Target, a glutaredoxin-like protein from Pleosporales: MFRATSRLLECQVTFFTRSTCGLCDTAKAVVQNVNKTRPLQYQEINVMEPGQEKWKEVYEFDTPVVHIDKASASETTTSSLKLMHRFKEEEVTKLMDEAERS

Starting antibody Fv: VH: EVQLVQSGAEVKKPGSSVKVSCKASGGSSSIYAFSWVRQAPGQGLEWMGGIIRLFDTINYAQKFQGRVTITADESTSTAYMELSSLRSEDTAVYYCARTSLEGFLIVSWGQGTLVTVSS VL: NFMLTQPHSVSESPGKTVTISCTRSSGSIGDNDVYWYQQRPGSAPTTVIYRYDERPSGVPDRFSGSIDSSSNSASLTISGLKTEDEADYYCQSSDSSTGDVVFGGGTKLTVL

Backbone model:
Amino acid sequence: MFRATSRLLECQVTFFTRSTCGLCDTAKAVVQNVNKTRPLQYQEINVMEPGQEKWKEVYEFDTPVVHIDKASASETTTSSLKLMHRFKEEEVTKLMDEAERS
Amino acid sequence: EVQLVQSGAEVKKPGSSVKVSCKASGGSSSIYAFSWVRQAPGQGLEWMGGIIRLFDTINYAQKFQGRVTITADESTSTAYMELSSLRSEDTAVYYCARTSLEGFLIVSWGQGTLVTVSS
Amino acid sequence: NFMLTQPHSVSESPGKTVTISCTRSSGSIGDNDVYWYQQRPGSAPTTVIYRYDERPSGVPDRFSGSIDSSSNSASLTISGLKTEDEADYYCQSSDSSTGDVVFGGGTKLTVL
Repeated sequence: MFRATSRLLECQVTFFTRSTCGLCDTAKAVVQNVNKTRPLQYQEINVMEPGQEKWKEVYEFDTPVVHIDKASASETTTSSLKLMHRFKEEEVTKLMDEAERS
Repeated sequence: EVQLVQSGAEVKKPGSSVKVSCKASGGSSSIYAFSWVRQAPGQGLEWMGGIIRLFDTINYAQKFQGRVTITADESTSTAYMELSSLRSEDTAVYYCARTSLEGFLIVSWGQGTLVTVSS
Repeated sequence: NFMLTQPHSVSESPGKTVTISCTRSSGSIGDNDVYWYQQRPGSAPTTVIYRYDERPSGVPDRFSGSIDSSSNSASLTISGLKTEDEADYYCQSSDSSTGDVVFGGGTKLTVL
């Protein structure tokens, strides 16, 4: 299938992880599977890395967390649509739909 | 680092109420979840309930339902627990706790507040 | 609603290994996370294990956690015991569908 790259139309999905995170592989696979059929802009933040102290303070014990923002969002914030810990593909696509309507 | 400082010890009569405060400082306390856990002398930890700010949810342990009220004031970064109809068996150290965002893991604990219920 | 059952006490010599069990009365131990807290006398508890087998930063790797689905239990294992490990240990789990949080009764560890 031909698909023009359009970062301006694709939801921004930020995946928050940490170095020792038993649930993170499963949750990442969910996001990756959604991306196979519904393109998204993927970025990943390891909350334990230097420079991520803002996110470590908030999410160190809550990873995995995924934020879903509309394509035009300038940054991700704690007010972003989110899913935590254990979630399914349909929950991700539902929030992507919600982000696109806002 | 978020630090939790609780109000001081209290002596109460049976039938009265107590309201314990827990002020969070450091970090962004407006998005945190808080729980209250008590420990009677020589006894174990007992969860009383919690407030999850991210989801606007308050959960109470069944044992305390109807007697406990948990609130939070975001502008002062302070959580409160009020326990009514006090009995002598309510004598305990009351801990506030900062939790993970879904409310189950306790990340940090306040210093505890001793509440003594006696006539 | 469910209970978590722990032994009242365990003891072991310095340098040895101890295991503290935590058995869940109903619902599967593996369907919810398990947390472990250490409480020294006169102090508030601190977290030593979360999500049944993960350690917070600063907790020594001689602390480990596990679950056993066949016995519906979690375990805290402390190897290379030190006298500073003498404390009360509490397991905790939850029912995410109701928001209930339950602590085990606690286990007093004595290091002889």

The site on the target comprises helix residues Leu23, Glu57, Val58 and Tyr59, strand residues Lys82 and Met84, and loop residues including Arg18, Phe61, Asp62, Thr63, His85 and Arg86. Antibody residues are marked VH or VL, and unmarked residues belong to the target. Numbering is sequential along each chain. All structures and outcomes here are computed rather than measured.

Initially, CDR-H3 lies against Tyr59, Phe61, Asp62, Met84 and His85, while CDR-H1 reaches Glu57. The VL domain touches Arg18, Gly22, Leu23, Phe61, Thr63 and Arg86. Each mutant is made from and compared with the template, the best design so far, and its mutations are kept only if it ranks higher.

Problem: What does VH Leu101Trp do in CDR-H3?

Solution: It is predicted to be harmless, but no improvement. Leucine rests against Tyr59, Asp62 and Met84. Tryptophan keeps the backbone hydrogen bond to Asp62 and reaches Val58 and Thr78, but stops packing against Asp62, and VH Arg98 loses its bond to the Glu57 backbone. Gains and losses may cancel.

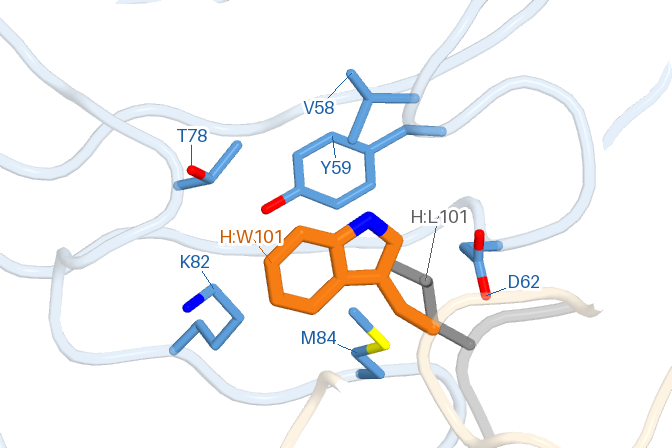
VH Leu101Trp, with the old side chain gray, the new one orange, and target residues including Tyr59, Asp62 and Met84 blue. Throughout, dashed lines are the polar contacts of just the one model drawn; the discussion ignores those that don't recur across predictions.

Problem: How does VH Glu102Gln in CDR-H3 fare with the framework mutation VL Tyr50Leu?

Solution: The mutant ranks level with the template. Glutamine gives up glutamate's hydrogen bond to His85 but stays against that ring, adding contact with Met84 and a backbone bond to Asp62. Leucine loses tyrosine's contacts with Arg18 and Phe61, perhaps offsetting those additions.

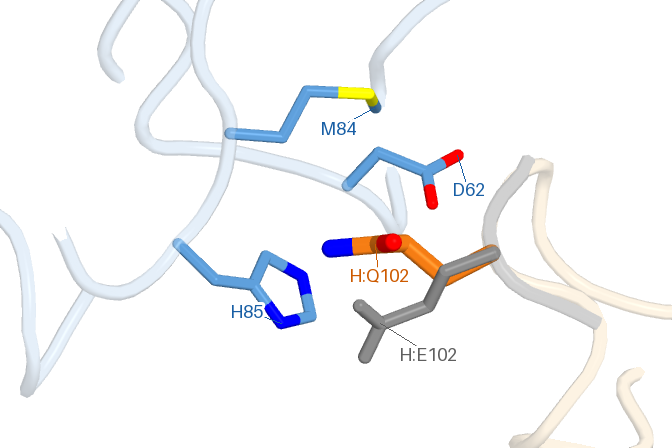
VH Glu102Gln beside Asp62, Met84 and His85.

Problem: What follows from VH Gly26His and VH Tyr32Asp, both in CDR-H1?

Solution: The predicted effect is negative. Neither original residue touches the target consistently, and the mutant cannot be placed reliably, so contacts offer no explanation. Losing a flexible glycine or adding an acid near Glu57 could be responsible.

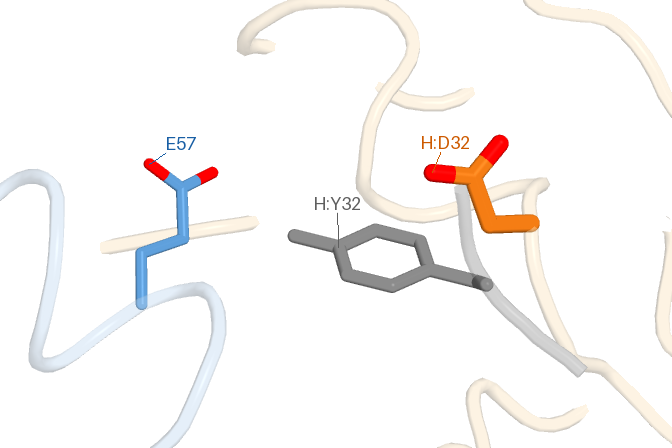
VH Tyr32Asp near Glu57.

Problem: What happens when VH Glu102Leu is paired with VL Asp33Pro in CDR-L1?

Solution: This mutant is less likely to bind, by the model. Its position on the target is uncertain, but leucine cannot make glutamate's side-chain hydrogen bond to His85, nor proline the aspartate's salt bridge to Arg86. Proline may also distort its loop, though the effects cannot be separated.

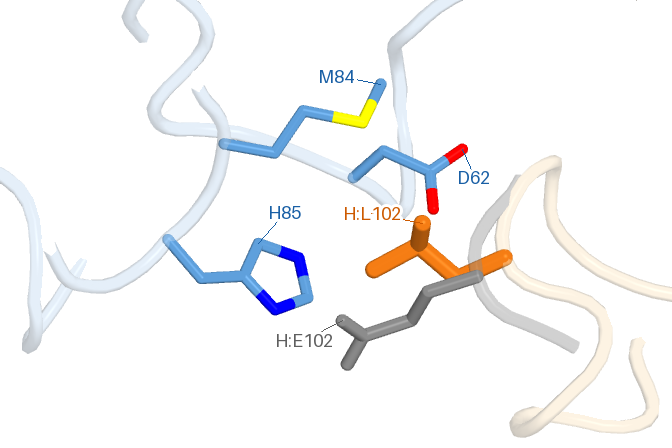
VH Glu102Leu with Asp62, Met84 and His85.

Problem: How do VH Tyr32Phe in CDR-H1 and VH Leu105Val in CDR-H3 affect the design?

Solution: Their predicted effect is neutral. Phenylalanine settles against Val58, where tyrosine has no lasting contact, while the shorter valine loses leucine's contact with Phe61. One nonpolar contact seems to be traded for another.

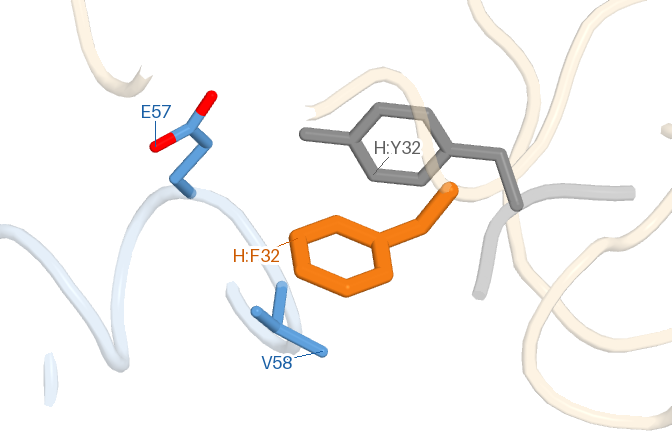
VH Tyr32Phe next to Glu57 and Val58.

Problem: What is the effect of VL Arg51Met in CDR-L2?

Solution: The mutant is about as likely to bind as the template, by the model. Methionine preserves the packing against Leu23 and adds His85, but cannot donate arginine's hydrogen bond to the Thr63 backbone. The added packing may compensate.

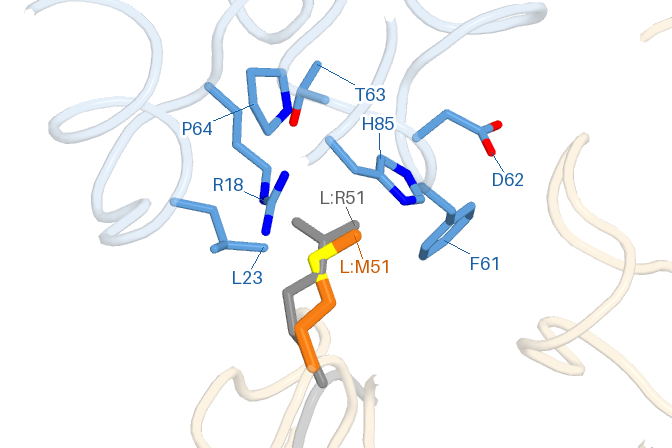
VL Arg51Met among Leu23, Thr63 and His85.

Problem: Where does a mutant with VH Leu101Lys and VL Tyr50Asn rank?

Solution: It ranks lower, and its bound arrangement is too uncertain to read. Lysine puts a charge where leucine meets Tyr59 and Met84, and asparagine removes the ring that lies against Phe61. Either could plausibly spoil nonpolar packing.

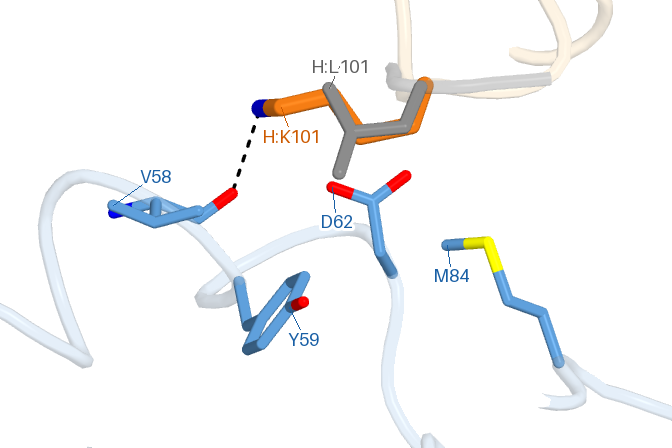
VH Leu101Lys with Val58, Tyr59, Asp62 and Met84.

Problem: What does VH Arg98Lys do at the base of CDR-H3?

Solution: It is predicted to be harmless, and the template stays as it is. Arginine hydrogen-bonds to the Glu57 backbone, whereas the shorter lysine only grazes that residue. The bond therefore appears dispensable here.

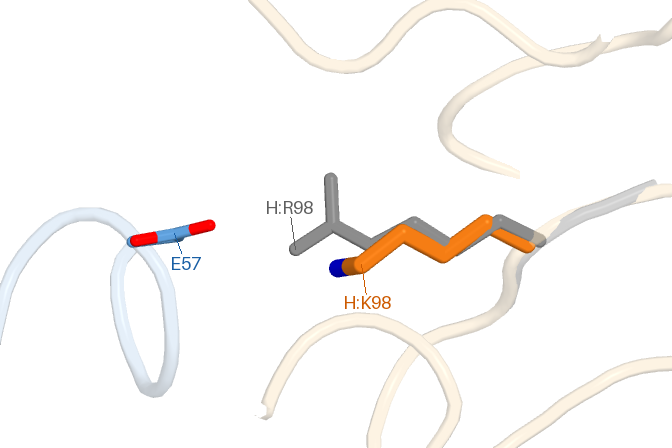
VH Arg98Lys near Glu57.

Problem: What comes of VH Ser28Thr in CDR-H1 together with VH Leu101His?

Solution: The predicted effect is positive, and this mutant becomes the template. Threonine keeps serine's backbone hydrogen bond to Glu57 and adds a side-chain bond. Histidine retains leucine's contacts with Tyr59, Asp62 and Met84, while also touching Val58 and bonding to its backbone. Elsewhere, VH Phe55 meets Lys82 and Met84. A ring that both packs and hydrogen-bonds may suit this partly polar patch, but neither mutation can be credited alone.

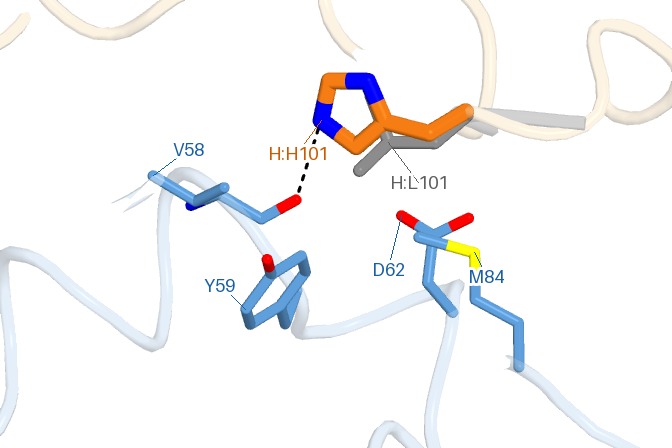
VH Leu101His with Val58, Tyr59, Asp62 and Met84.

Problem: How does CDR-H3 respond to VH Ser100Val and VH Glu102Val?

Solution: The mutant ranks higher, so both mutations enter the template. VH Val100 packs against Phe61 and Asp62, which serine only brushes. VH Val102 gives up the hydrogen bond to His85 and lies against both Met84 and His85. Compact nonpolar side chains seem to fit here, even though VH Leu105 loses touch with Phe61.

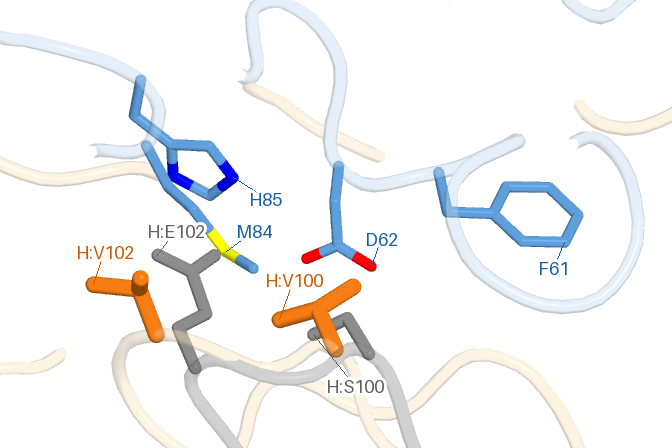
VH Ser100Val and VH Glu102Val with Phe61, Asp62, Met84 and His85.

Problem: What does VL Gly30Arg do in CDR-L1?

Solution: It is predicted to be helpful and is carried forward. Glycine scarcely reaches Arg86, whereas the new residue hydrogen-bonds to it through its own backbone. Since the side chain does not make this bond, the benefit may come from steadying the loop by replacing a flexible glycine.

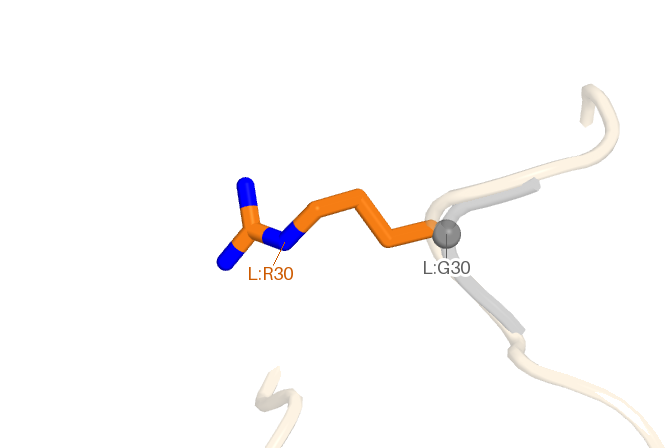
VL Gly30Arg, with no target residue close enough to be drawn.

Problem: How does VL Arg51Leu compare with this template?

Solution: It ranks lower. Here arginine touches Leu23 and hydrogen-bonds to His85 as well as the Thr63 backbone. Leucine packs against Leu23 and His85 but makes neither bond. Methionine's earlier neutrality may reflect its greater flexibility, or a template with no His85 bond from this position to lose.

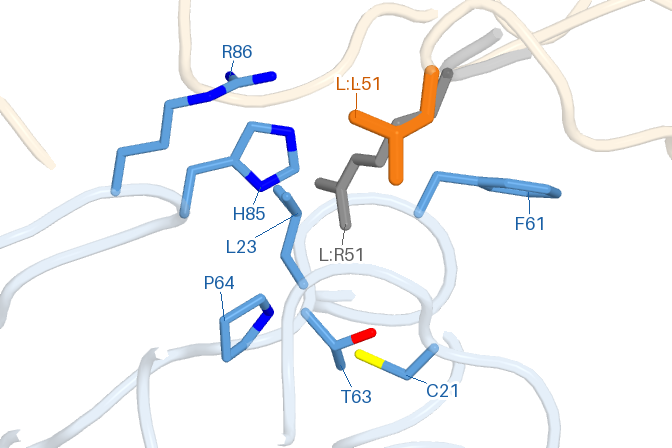
VL Arg51Leu among Leu23, Thr63 and His85.

Problem: What happens when VH Val100Ser restores the starting residue?

Solution: The reversal is predicted to be harmful. Serine still touches Phe61 but loses valine's packing against Asp62, and neighbouring VH His101 parts from Tyr59. This single mutation shows that the model prefers valine here in its own right, probably because it fills the space better.

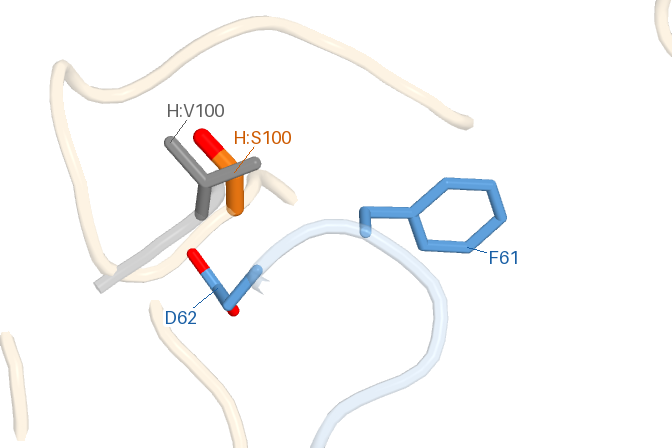
VH Val100Ser beside Phe61 and Asp62.

Problem: What results from VL Asp31Gln and VL Asn32Asp, which shift a negative charge along CDR-L1?

Solution: The predicted effect is strongly negative. Both positions only skim Arg86 before and after, so their direct contacts do not explain it. VH His101 loses its Val58 backbone bond and its Tyr59 packing, which hints at an indirect change in how the antibody sits.

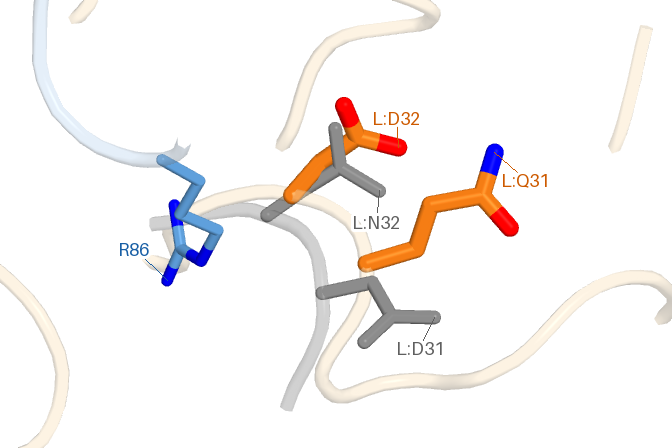
VL Asp31Gln and VL Asn32Asp near Arg86.

Problem: How does the pair VL Asp33Ser and VL Tyr50Val fare?

Solution: By the model, the mutant is far less likely to bind. Serine forfeits the salt bridge to Arg86. Valine still touches Phe61 but loses tyrosine's hydrogen bond and packing with Arg18, and VL Arg51 loses its Leu23 contact and His85 bond. Removing partners of both target arginines probably matters, although each mutation's share is unknown.

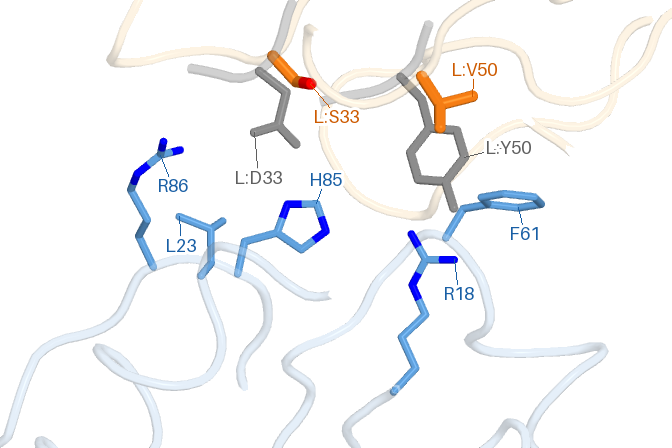
VL Asp33Ser and VL Tyr50Val with Arg18, Phe61 and Arg86.

Problem: What is the effect of VH Leu54Trp in CDR-H2 combined with VL Tyr50Trp?

Solution: The mutant ranks far lower. VH Trp54 presses against Tyr59, Thr78, Lys82 and Met84, which leucine hardly reaches. However, VL Trp50 keeps only Phe61 and abandons Arg18, while VH His101 loses its Val58 bond and Tyr59 contact. Either bulky ring may displace interactions worth more than the new packing.

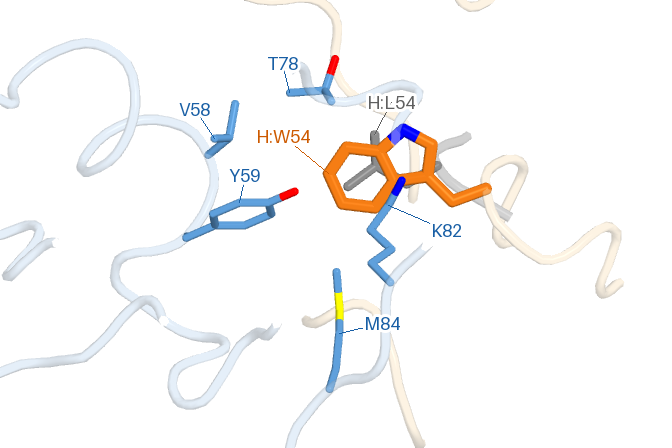
VH Leu54Trp with Tyr59, Thr78, Lys82 and Met84.

Problem: What follows from VH Val102Ser together with VL Arg51Lys?

Solution: The pair is predicted to be very harmful. Serine stays against Met84 and His85 and gains hydrogen bonding to Asp62, but VH Val100 stops packing against that aspartate. Lysine keeps the Thr63 backbone bond, yet loses Leu23 and touches His85 without bonding to it. Charge alone may not replace arginine's broad hydrogen-bonding group, though the serine could also be responsible.

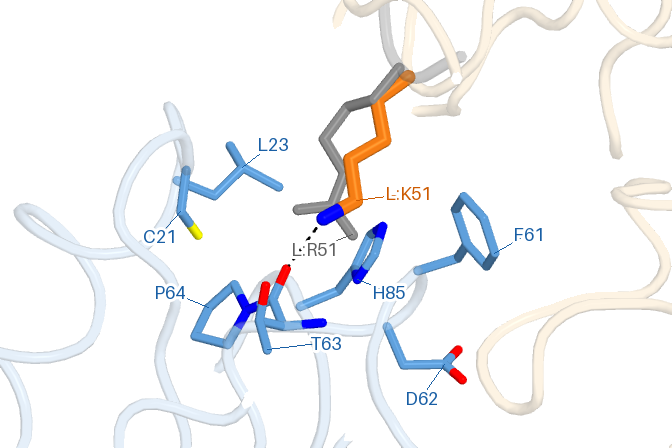
VL Arg51Lys among Leu23, Thr63 and His85.

The best design overall is: VH: EVQLVQSGAEVKKPGSSVKVSCKASGGTSSIYAFSWVRQAPGQGLEWMGGIIRLFDTINYAQKFQGRVTITADESTSTAYMELSSLRSEDTAVYYCARTVHVGFLIVSWGQGTLVTVSS VL: NFMLTQPHSVSESPGKTVTISCTRSSGSIRDNDVYWYQQRPGSAPTTVIYRYDERPSGVPDRFSGSIDSSSNSASLTISGLKTEDEADYYCQSSDSSTGDVVFGGGTKLTVL

It carries VH Ser28Thr, VH Ser100Val, VH Leu101His, VH Glu102Val and VL Gly30Arg. It ranks far higher than the starting design, and its interface is predicted with moderate confidence.

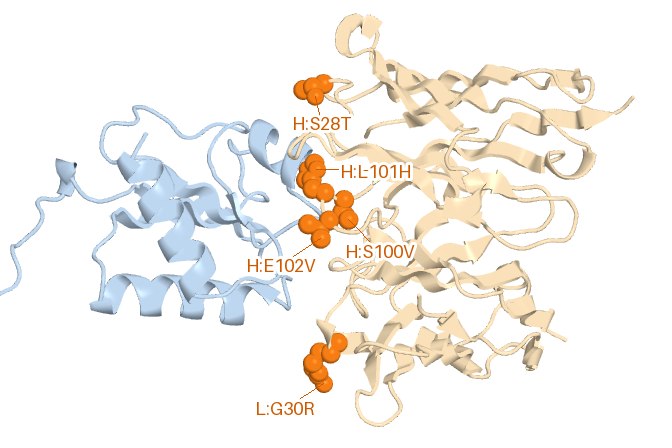
The whole final complex, with the target pale blue, the antibody pale orange, and side chains that differ from the start as orange spheres.

The predictions favor a CDR-H3 that fits closely over Tyr59, Phe61, Asp62, Met84 and His85. Valine at VH 100 has the clearest support. Beside it, the best design has a histidine at VH 101 that both packs and hydrogen-bonds, and a compact nonpolar valine at VH 102, while threonine at VH 28 bonds to Glu57. Those three are supported only as members of paired mutations.

On the VL side, the predictions favor polar partners for the target's arginines and histidine. Aspartate at VL 33 and the backbone of an arginine at VL 30 engage Arg86, tyrosine at VL 50 spans Arg18 and Phe61, and arginine at VL 51 reaches Leu23, Thr63 and His85.

Once this network is in place, the predictions disfavor serine at VH 100 and leucine at VL 51. Paired mutants also argue against moving the charge from VL 31 to VL 32, replacing VL Asp33 and VL Tyr50 together, or putting tryptophans at VH 54 and VL 50. Extra contact does not by itself raise the ranking, so any added bulk should preserve the existing hydrogen bonds and the fit of CDR-H3.